Side-chain replacements in a minibinder for a Deinococcus acyl-CoA-binding protein

The starting design was a helical minibinder of 75 residues, set against acyl-CoA-binding protein from Deinococcus. Every structure and binding effect described here was predicted by computation, and none was measured.

Target sequence: MTPFEQAQLDVKTLTRKPGVPELLQLYALYKQGSLGDVQGDRPRGFDLAGGAKFDAWAALSGTPPEQAQEEYVALVMKLRAAELSVMD

Starting binder: NQGLSKEEIYEIIKTLAEEARRNGDYEELVSGLAALLVQGEISIDEIYDILKDLGFSEEEIKKVINLIFEFFISQ

Predicted starting complex, target first:
């Protein structure tokens, strides 16, 4: 199992879900790492969440997939480490 | 939806949540909550509190929040 694949499993173990900026970055890095640059048309304006996801992915255009995978892993590790540091 | 009061947001969520429980289809609830989240109209904590006020069990609330999370990260 690659670190990228392991991070996809690890992110689902978060007990406190990250905020919207982190959710969008996770999505964007996942897509960039998996498929490369943004594909398809931006969702119609009434689909606000879909538009935000598309825009976040589009902002990573030009990032090599391997780099996006590394950044995805790093972000997941950061979120897990932050969760462990803030023990309730 | 621009300029909605807290009461109007609550009623929108209530309507979507009740429909989701009635028909077992959480797609519109999750999509509506995601839209409110990206617009800054609500937070995850507020979603938790509103669903709790509407009588959702802890398990039901966790299900909805996980569906929102998966909406963002898996698609």
């Amino acid at each position: 199992m690659t670190p990228f694949e392991q991070a996809q499993l690890d992110v689902k173990t978060l007990t406190r879900k990250p905020g919207v900026p982190e959710l969008l970055q996770l999505y964007a890095l996942y897509k960039q790492g998996s498929l490369g640059d943004v594909q398809g048309d931006r969702p119609r304006g009434f689909d606000l969440a879909g538009g935000a996801k598309f825009d976040a992915w589009a902002a990573l255009s030009g990032t090599p997939p391997e780099q996006a995978q590394e950044e995805y892993v790093a972000l997941v590790m950061k979120l897990r480490a932050a969760e462990l540091s803030v023990m309730d | 939806n621009q300029g909605l009061s807290k009461e109007e947001i609550y009623e929108i969520i209530k309507t979507l949540a009740e429909e989701a429980r009635r028909n077992g289809d959480y797609e519109e609830l999750v999509s509506g909550l995601a839209a409110l989240l990206v617009q800054g109209e609500i937070s995850i904590d507020e979603i938790y509190d509103i669903l709790k006020d509407l009588g959702f069990s802890e398990e039901e609330i966790k299900k909805v929040i996980n569906l929102i999370f998966e909406f963002f990260i898996s698609q």

The binder sat on the target with its second and fourth helices. On the second, Leu37 touched target Val20, Val38 lay against target Leu48, Ala49 and Ala52, and Gln39 also met Leu48. On the fourth, Phe69, Phe72 and Ile73 covered a largely nonpolar surface including target Val11, Pro18, Leu23, Leu24 and Leu26. Binder Phe71 and Gln75 made backbone hydrogen bonds to target Lys53 and Tyr27, respectively. Each variant was compared with the reference, the best design up to that point.

1. Replacing binder Phe72 with Tyr made the modelled interface deteriorate sharply. The phenylalanine had rested against target Leu23, Leu24 and Lys53, whereas the variant could not be placed reliably. Tyrosine adds only a hydroxyl, which may have been costly to bury beside the leucines.

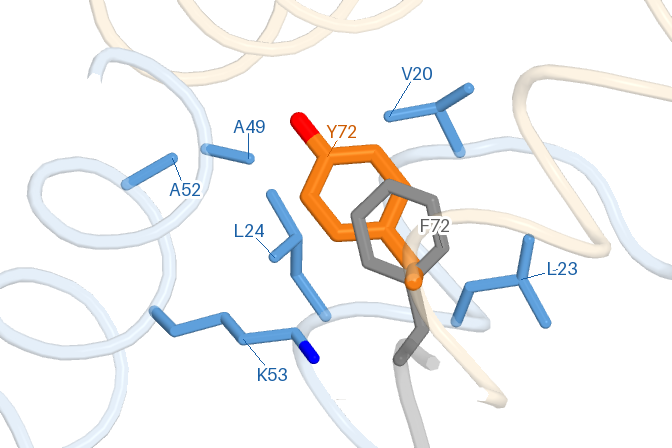
Phe72 to Tyr near target Leu23, Leu24 and Lys53, with the old side chain gray, the new one orange and target residues blue. Each close-up shows one of several predicted models, with close polar atoms joined by dashes; the description keeps to bonds found in a majority of the models.

2. With Ile73 to Ala, the modelled interface deteriorated. The isoleucine had reached target Leu26, and without it the binder's position became uncertain. A lone methyl group was probably too short to fill that space.

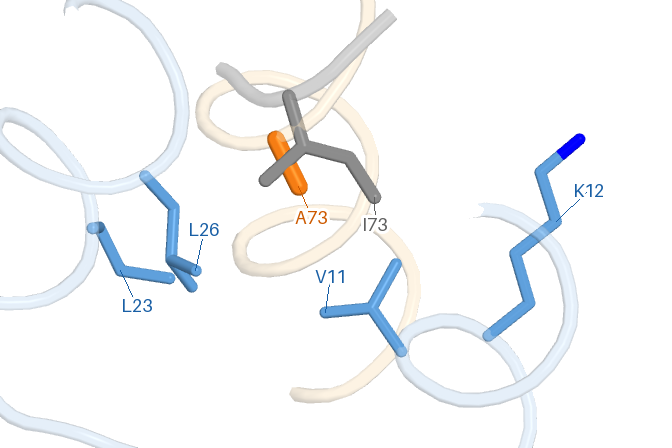
Ile73 to Ala beside target Val11, Leu23 and Leu26.

3. Phe72 to Thr brought a steep deterioration in the modelled interface. No dependable arrangement emerged to replace the ring's contacts with target Leu23, Leu24 and Lys53. Threonine is short and, like tyrosine, carries a hydroxyl, suggesting that the site preferred a longer, nonpolar group.

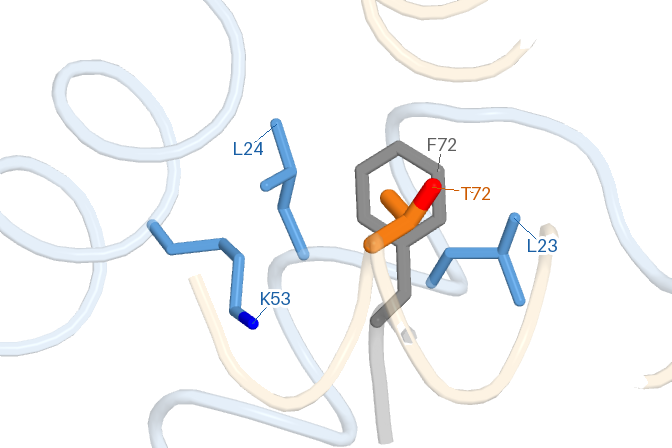
Phe72 to Thr, laid onto the earlier pose, with target Leu23, Leu24 and Lys53.

4. Val38 to Trp and Phe69 to Glu came together, and the modelled interface deteriorated. The valine had fitted against target Leu48, Ala49 and Ala52, and the phenylalanine against target Val11, Lys17, Pro18 and Leu23. Added bulk at the first site or charge at the second could explain why the variant found no settled position.

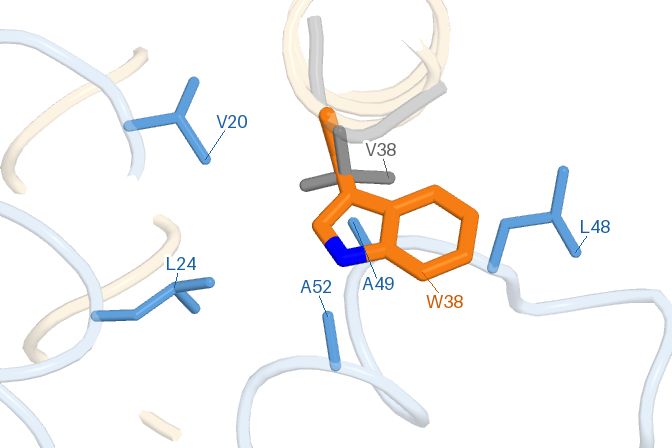
Val38 to Trp, laid onto the earlier pose, with target Leu48, Ala49 and Ala52.

5. The modelled interface improved with Phe72 to Met, and this variant became the reference. Methionine kept the contacts with target Leu23 and Leu24 but let go of Lys53, while binder Ile73 gained a contact with Leu23. A flexible, nonpolar chain may have followed the leucines better than a rigid ring.

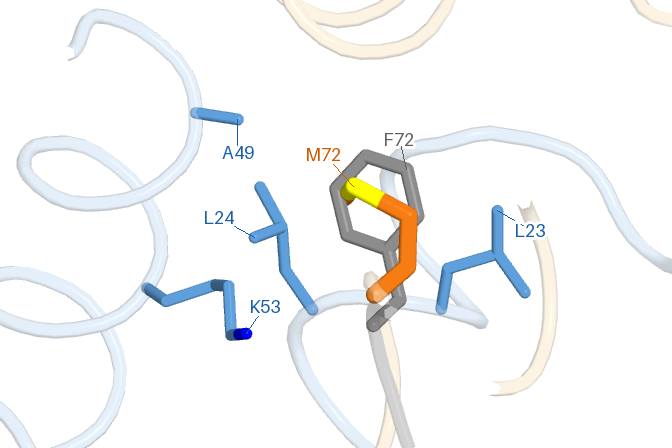
Phe72 to Met among target Leu23, Leu24, Ala49 and Lys53.

6. After Ala34 to Val on the second helix, the modelled interface deteriorated badly. The alanine had only grazed target Ala49. Valine made fuller contact there, but binder Ile73 lost touch with target Leu23, so the extra bulk may have nudged the binder out of its seat.

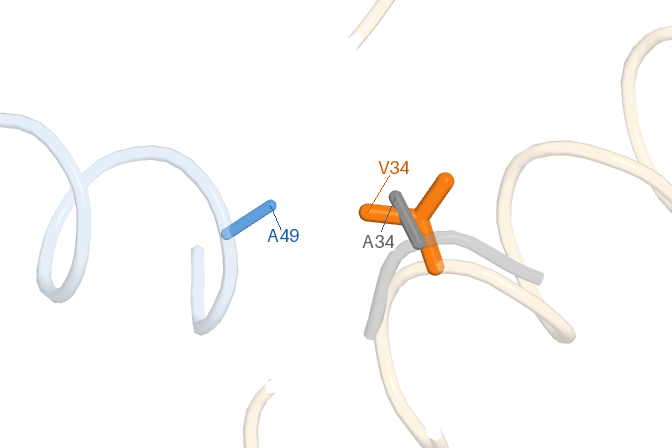
Ala34 to Val opposite target Ala49.

7. Ser74 to Phe, near the binder's C-terminus, improved the modelled interface greatly and was carried forward. The serine had offered a backbone hydrogen bond to target Lys53. The ring instead nestled against target Gln8, Val11, Lys12 and Tyr30, and binder Ile73 also reached Val11. Burying this nonpolar surface apparently outweighed losing both the serine's bond and that between binder Gln75 and target Tyr27.

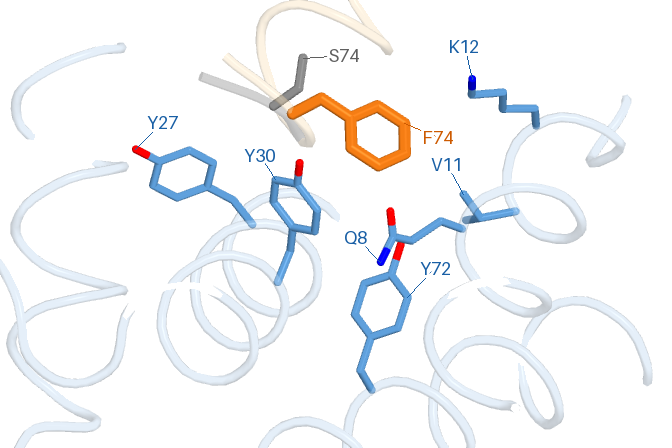
Ser74 to Phe with target Gln8, Val11, Lys12 and Tyr30.

8. Pairing Ala35 to Val with Phe74 to Ser caused the modelled interface to deteriorate severely. The alanine had merely brushed target Leu48 and Ala49, and the variant's placement was unclear. Giving up the ring beside target Val11 and Tyr30 probably hurt, though the valine's share could not be separated.

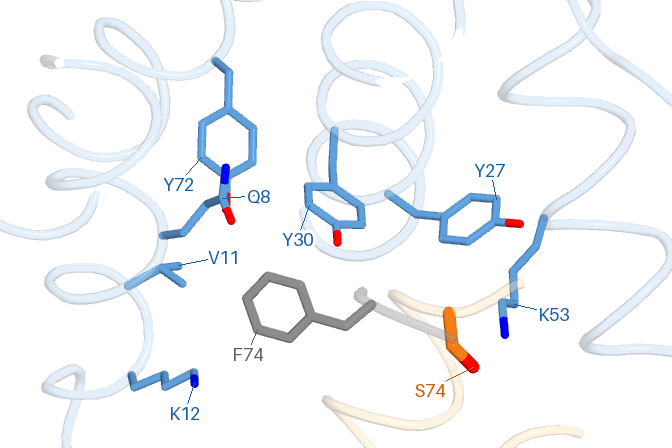
Phe74 to Ser, laid onto the earlier pose, with target Val11, Lys12 and Tyr30.

9. Ile73 to Ala plus Phe74 to Tyr left the modelled interface much deteriorated. No reliable fit remained where the isoleucine had met target Val11, Leu23 and Leu26 and the ring had occupied the neighbouring site. Ala73 had already been unfavorable alone, so this said little about tyrosine.

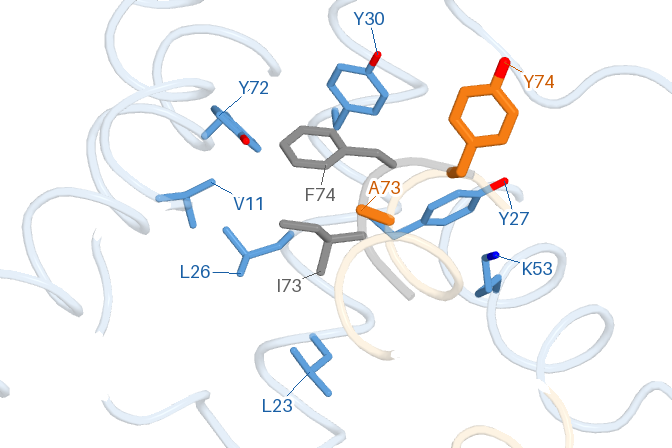
Phe74 to Tyr and Ile73 to Ala, laid onto the earlier pose, with target Val11, Leu23, Leu26 and Tyr30.

10. When Asn66 to Leu accompanied Phe74 to Lys, the modelled interface deteriorated steeply, and the binder lacked a convincing position. Leucine could not reproduce the asparagine's hydrogen bond to target Lys17, while the new lysine swapped a ring for a positive charge near target Lys12. Either could have been responsible.

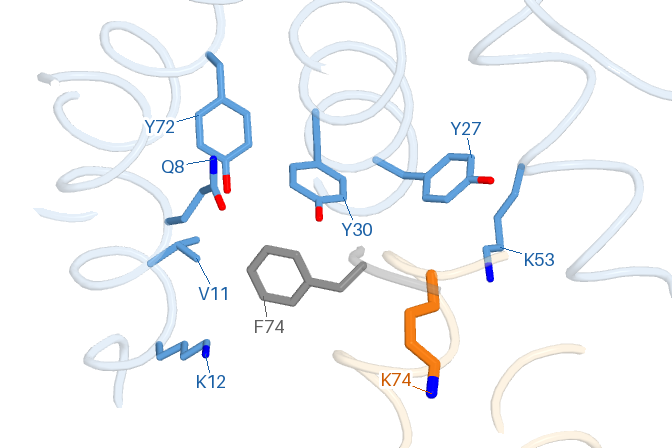
Phe74 to Lys, laid onto the earlier pose, with target Gln8, Val11, Lys12 and Tyr30.

11. Lys62 to Gln left the modelled interface essentially unchanged, and the reference stood. Neither side chain at this fourth-helix position touched the target consistently, which probably explains why losing the charge mattered so little.

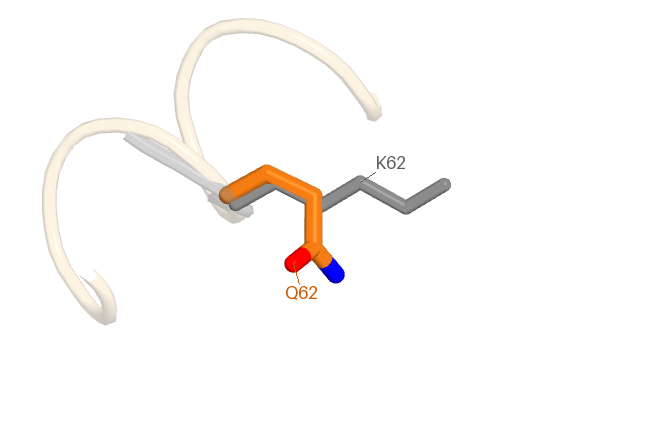
Lys62 to Gln, with no target residue close enough to be drawn.

12. The modelled interface held level with Asp45 to Gln, which was not kept. On the binder's third helix, neither the acid nor the longer, neutral amide had a lasting partner on the target.

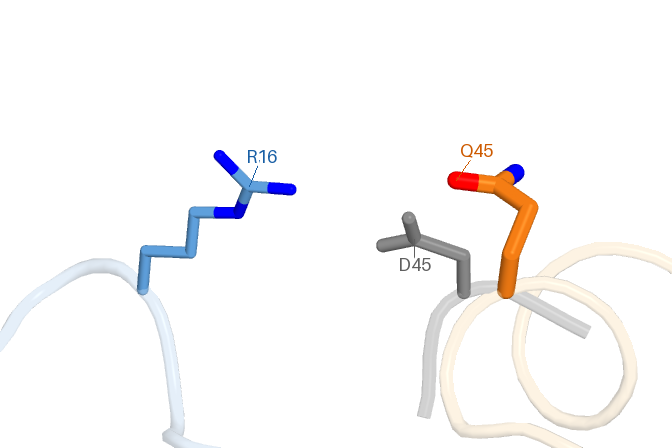
Asp45 to Gln with target Arg16.

13. Changing Phe74 to Thr made the modelled interface deteriorate. Where the ring had pressed against target Gln8, Val11, Lys12 and Tyr30, threonine only skimmed Tyr27 and Tyr30. Like the original serine, it seemed too small and polar for the site.

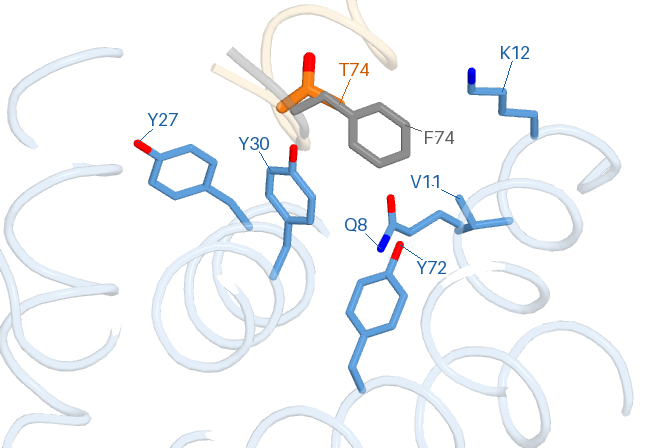
Phe74 to Thr with target Val11, Lys12, Tyr27 and Tyr30.

14. With Ile73 to Phe, the modelled interface deteriorated dramatically. The isoleucine had sat among target Val11, Leu23 and Leu26, but the ring left the complex poorly defined. Taken with the alanine result, this suggested room for a medium-sized aliphatic side chain and little more.

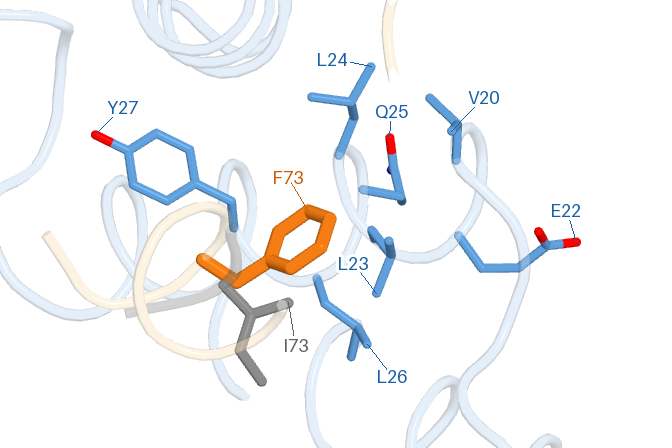
Ile73 to Phe, laid onto the earlier pose, with target Leu23, Leu26 and Tyr27.

15. Asp45 to Asn made no appreciable difference to the modelled interface and was set aside. The amide, like the aspartate, formed no persistent target contact, so charge here appeared dispensable in this reference.

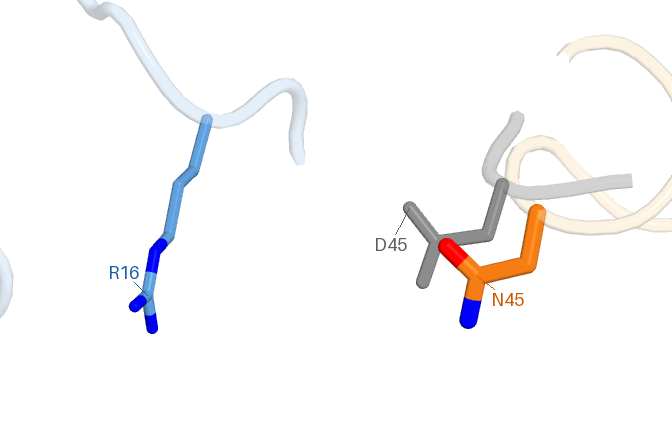
Asp45 to Asn with target Arg16.

16. A large deterioration of the modelled interface followed Phe69 to Asp. The ring had spanned target Val11, Lys17, Pro18 and Leu23, and the variant could not be positioned with confidence. Despite the nearby lysine, this patch seemed to need nonpolar cover, in keeping with the earlier variant containing Glu69.

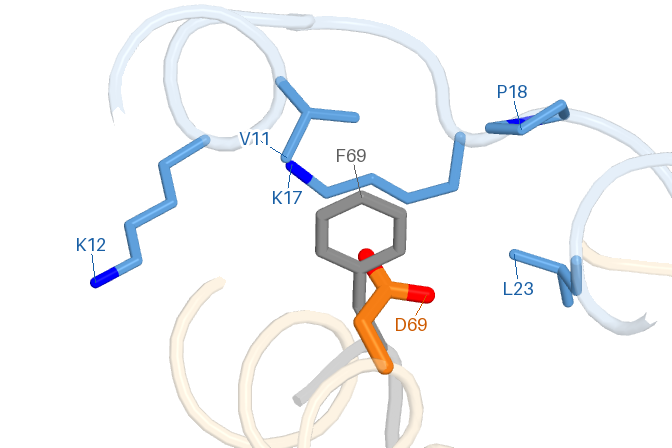
Phe69 to Asp, laid onto the earlier pose, with target Val11, Lys17, Pro18 and Leu23.

17. Ala35 to Asn together with Ile44 to Phe improved the modelled interface substantially, and both were kept. Where alanine had scarcely touched, asparagine leaned on target Leu48 and hydrogen-bonded to the backbone of Leu48 and Ala49. On the third helix, phenylalanine reached target Lys17 and Leu23, whereas isoleucine had made no regular contact. Binder Met72 lost target Leu24. Both replacements plausibly helped, but neither was tested alone.

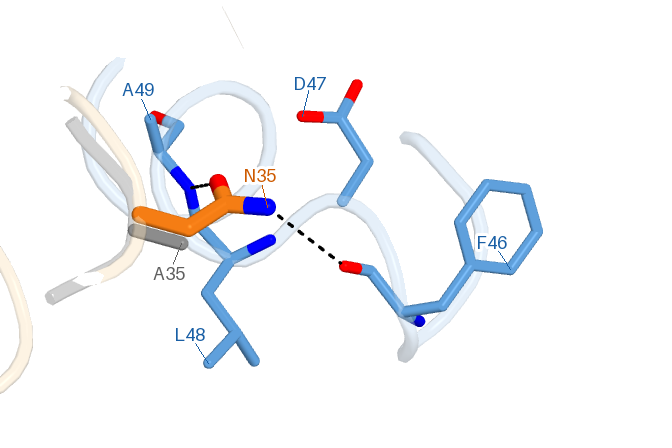
Ala35 to Asn beside target Phe46, Asp47, Leu48 and Ala49.

That variant was the best overall, carrying Asn35, Phe44, Met72 and Phe74. Its modelled interface was confidently predicted and greatly improved over the start.

Final binder: NQGLSKEEIYEIIKTLAEEARRNGDYEELVSGLANLLVQGEISFDEIYDILKDLGFSEEEIKKVINLIFEFMIFQ

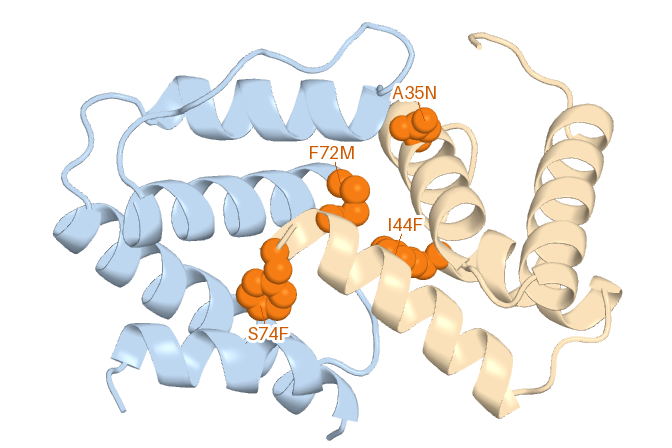
The final complex, with the target pale blue, the binder pale orange and side chains that differ from the start as orange spheres.

For this target, the predictions favor a well-fitted nonpolar face on the binder's fourth helix. They call for Phe69 over target Val11, Pro18 and Leu23, flexible Met72 beside Leu23 and Lys53, medium-sized Ile73 among Val11, Leu23 and Leu26, and Phe74 against Gln8, Val11, Lys12 and Tyr30. Binder Asn35 at the target's Leu48 and Ala49 backbone and Phe44 at its Lys17 and Leu23 are favored as a pair.

Binder Val38 against target Leu48 and binder Asn66 bonded to target Lys17 look worth keeping, though neither was changed alone. Binder positions 45 and 62 tolerated neutral amides, but Asp45 formed a salt bridge with target Arg16 in the final model and may matter more there. The predictions discourage extra bulk at binder position 34, an acid at 69, hydroxyl-bearing side chains at 72, alanine or phenylalanine at 73, and small polar residues at 74.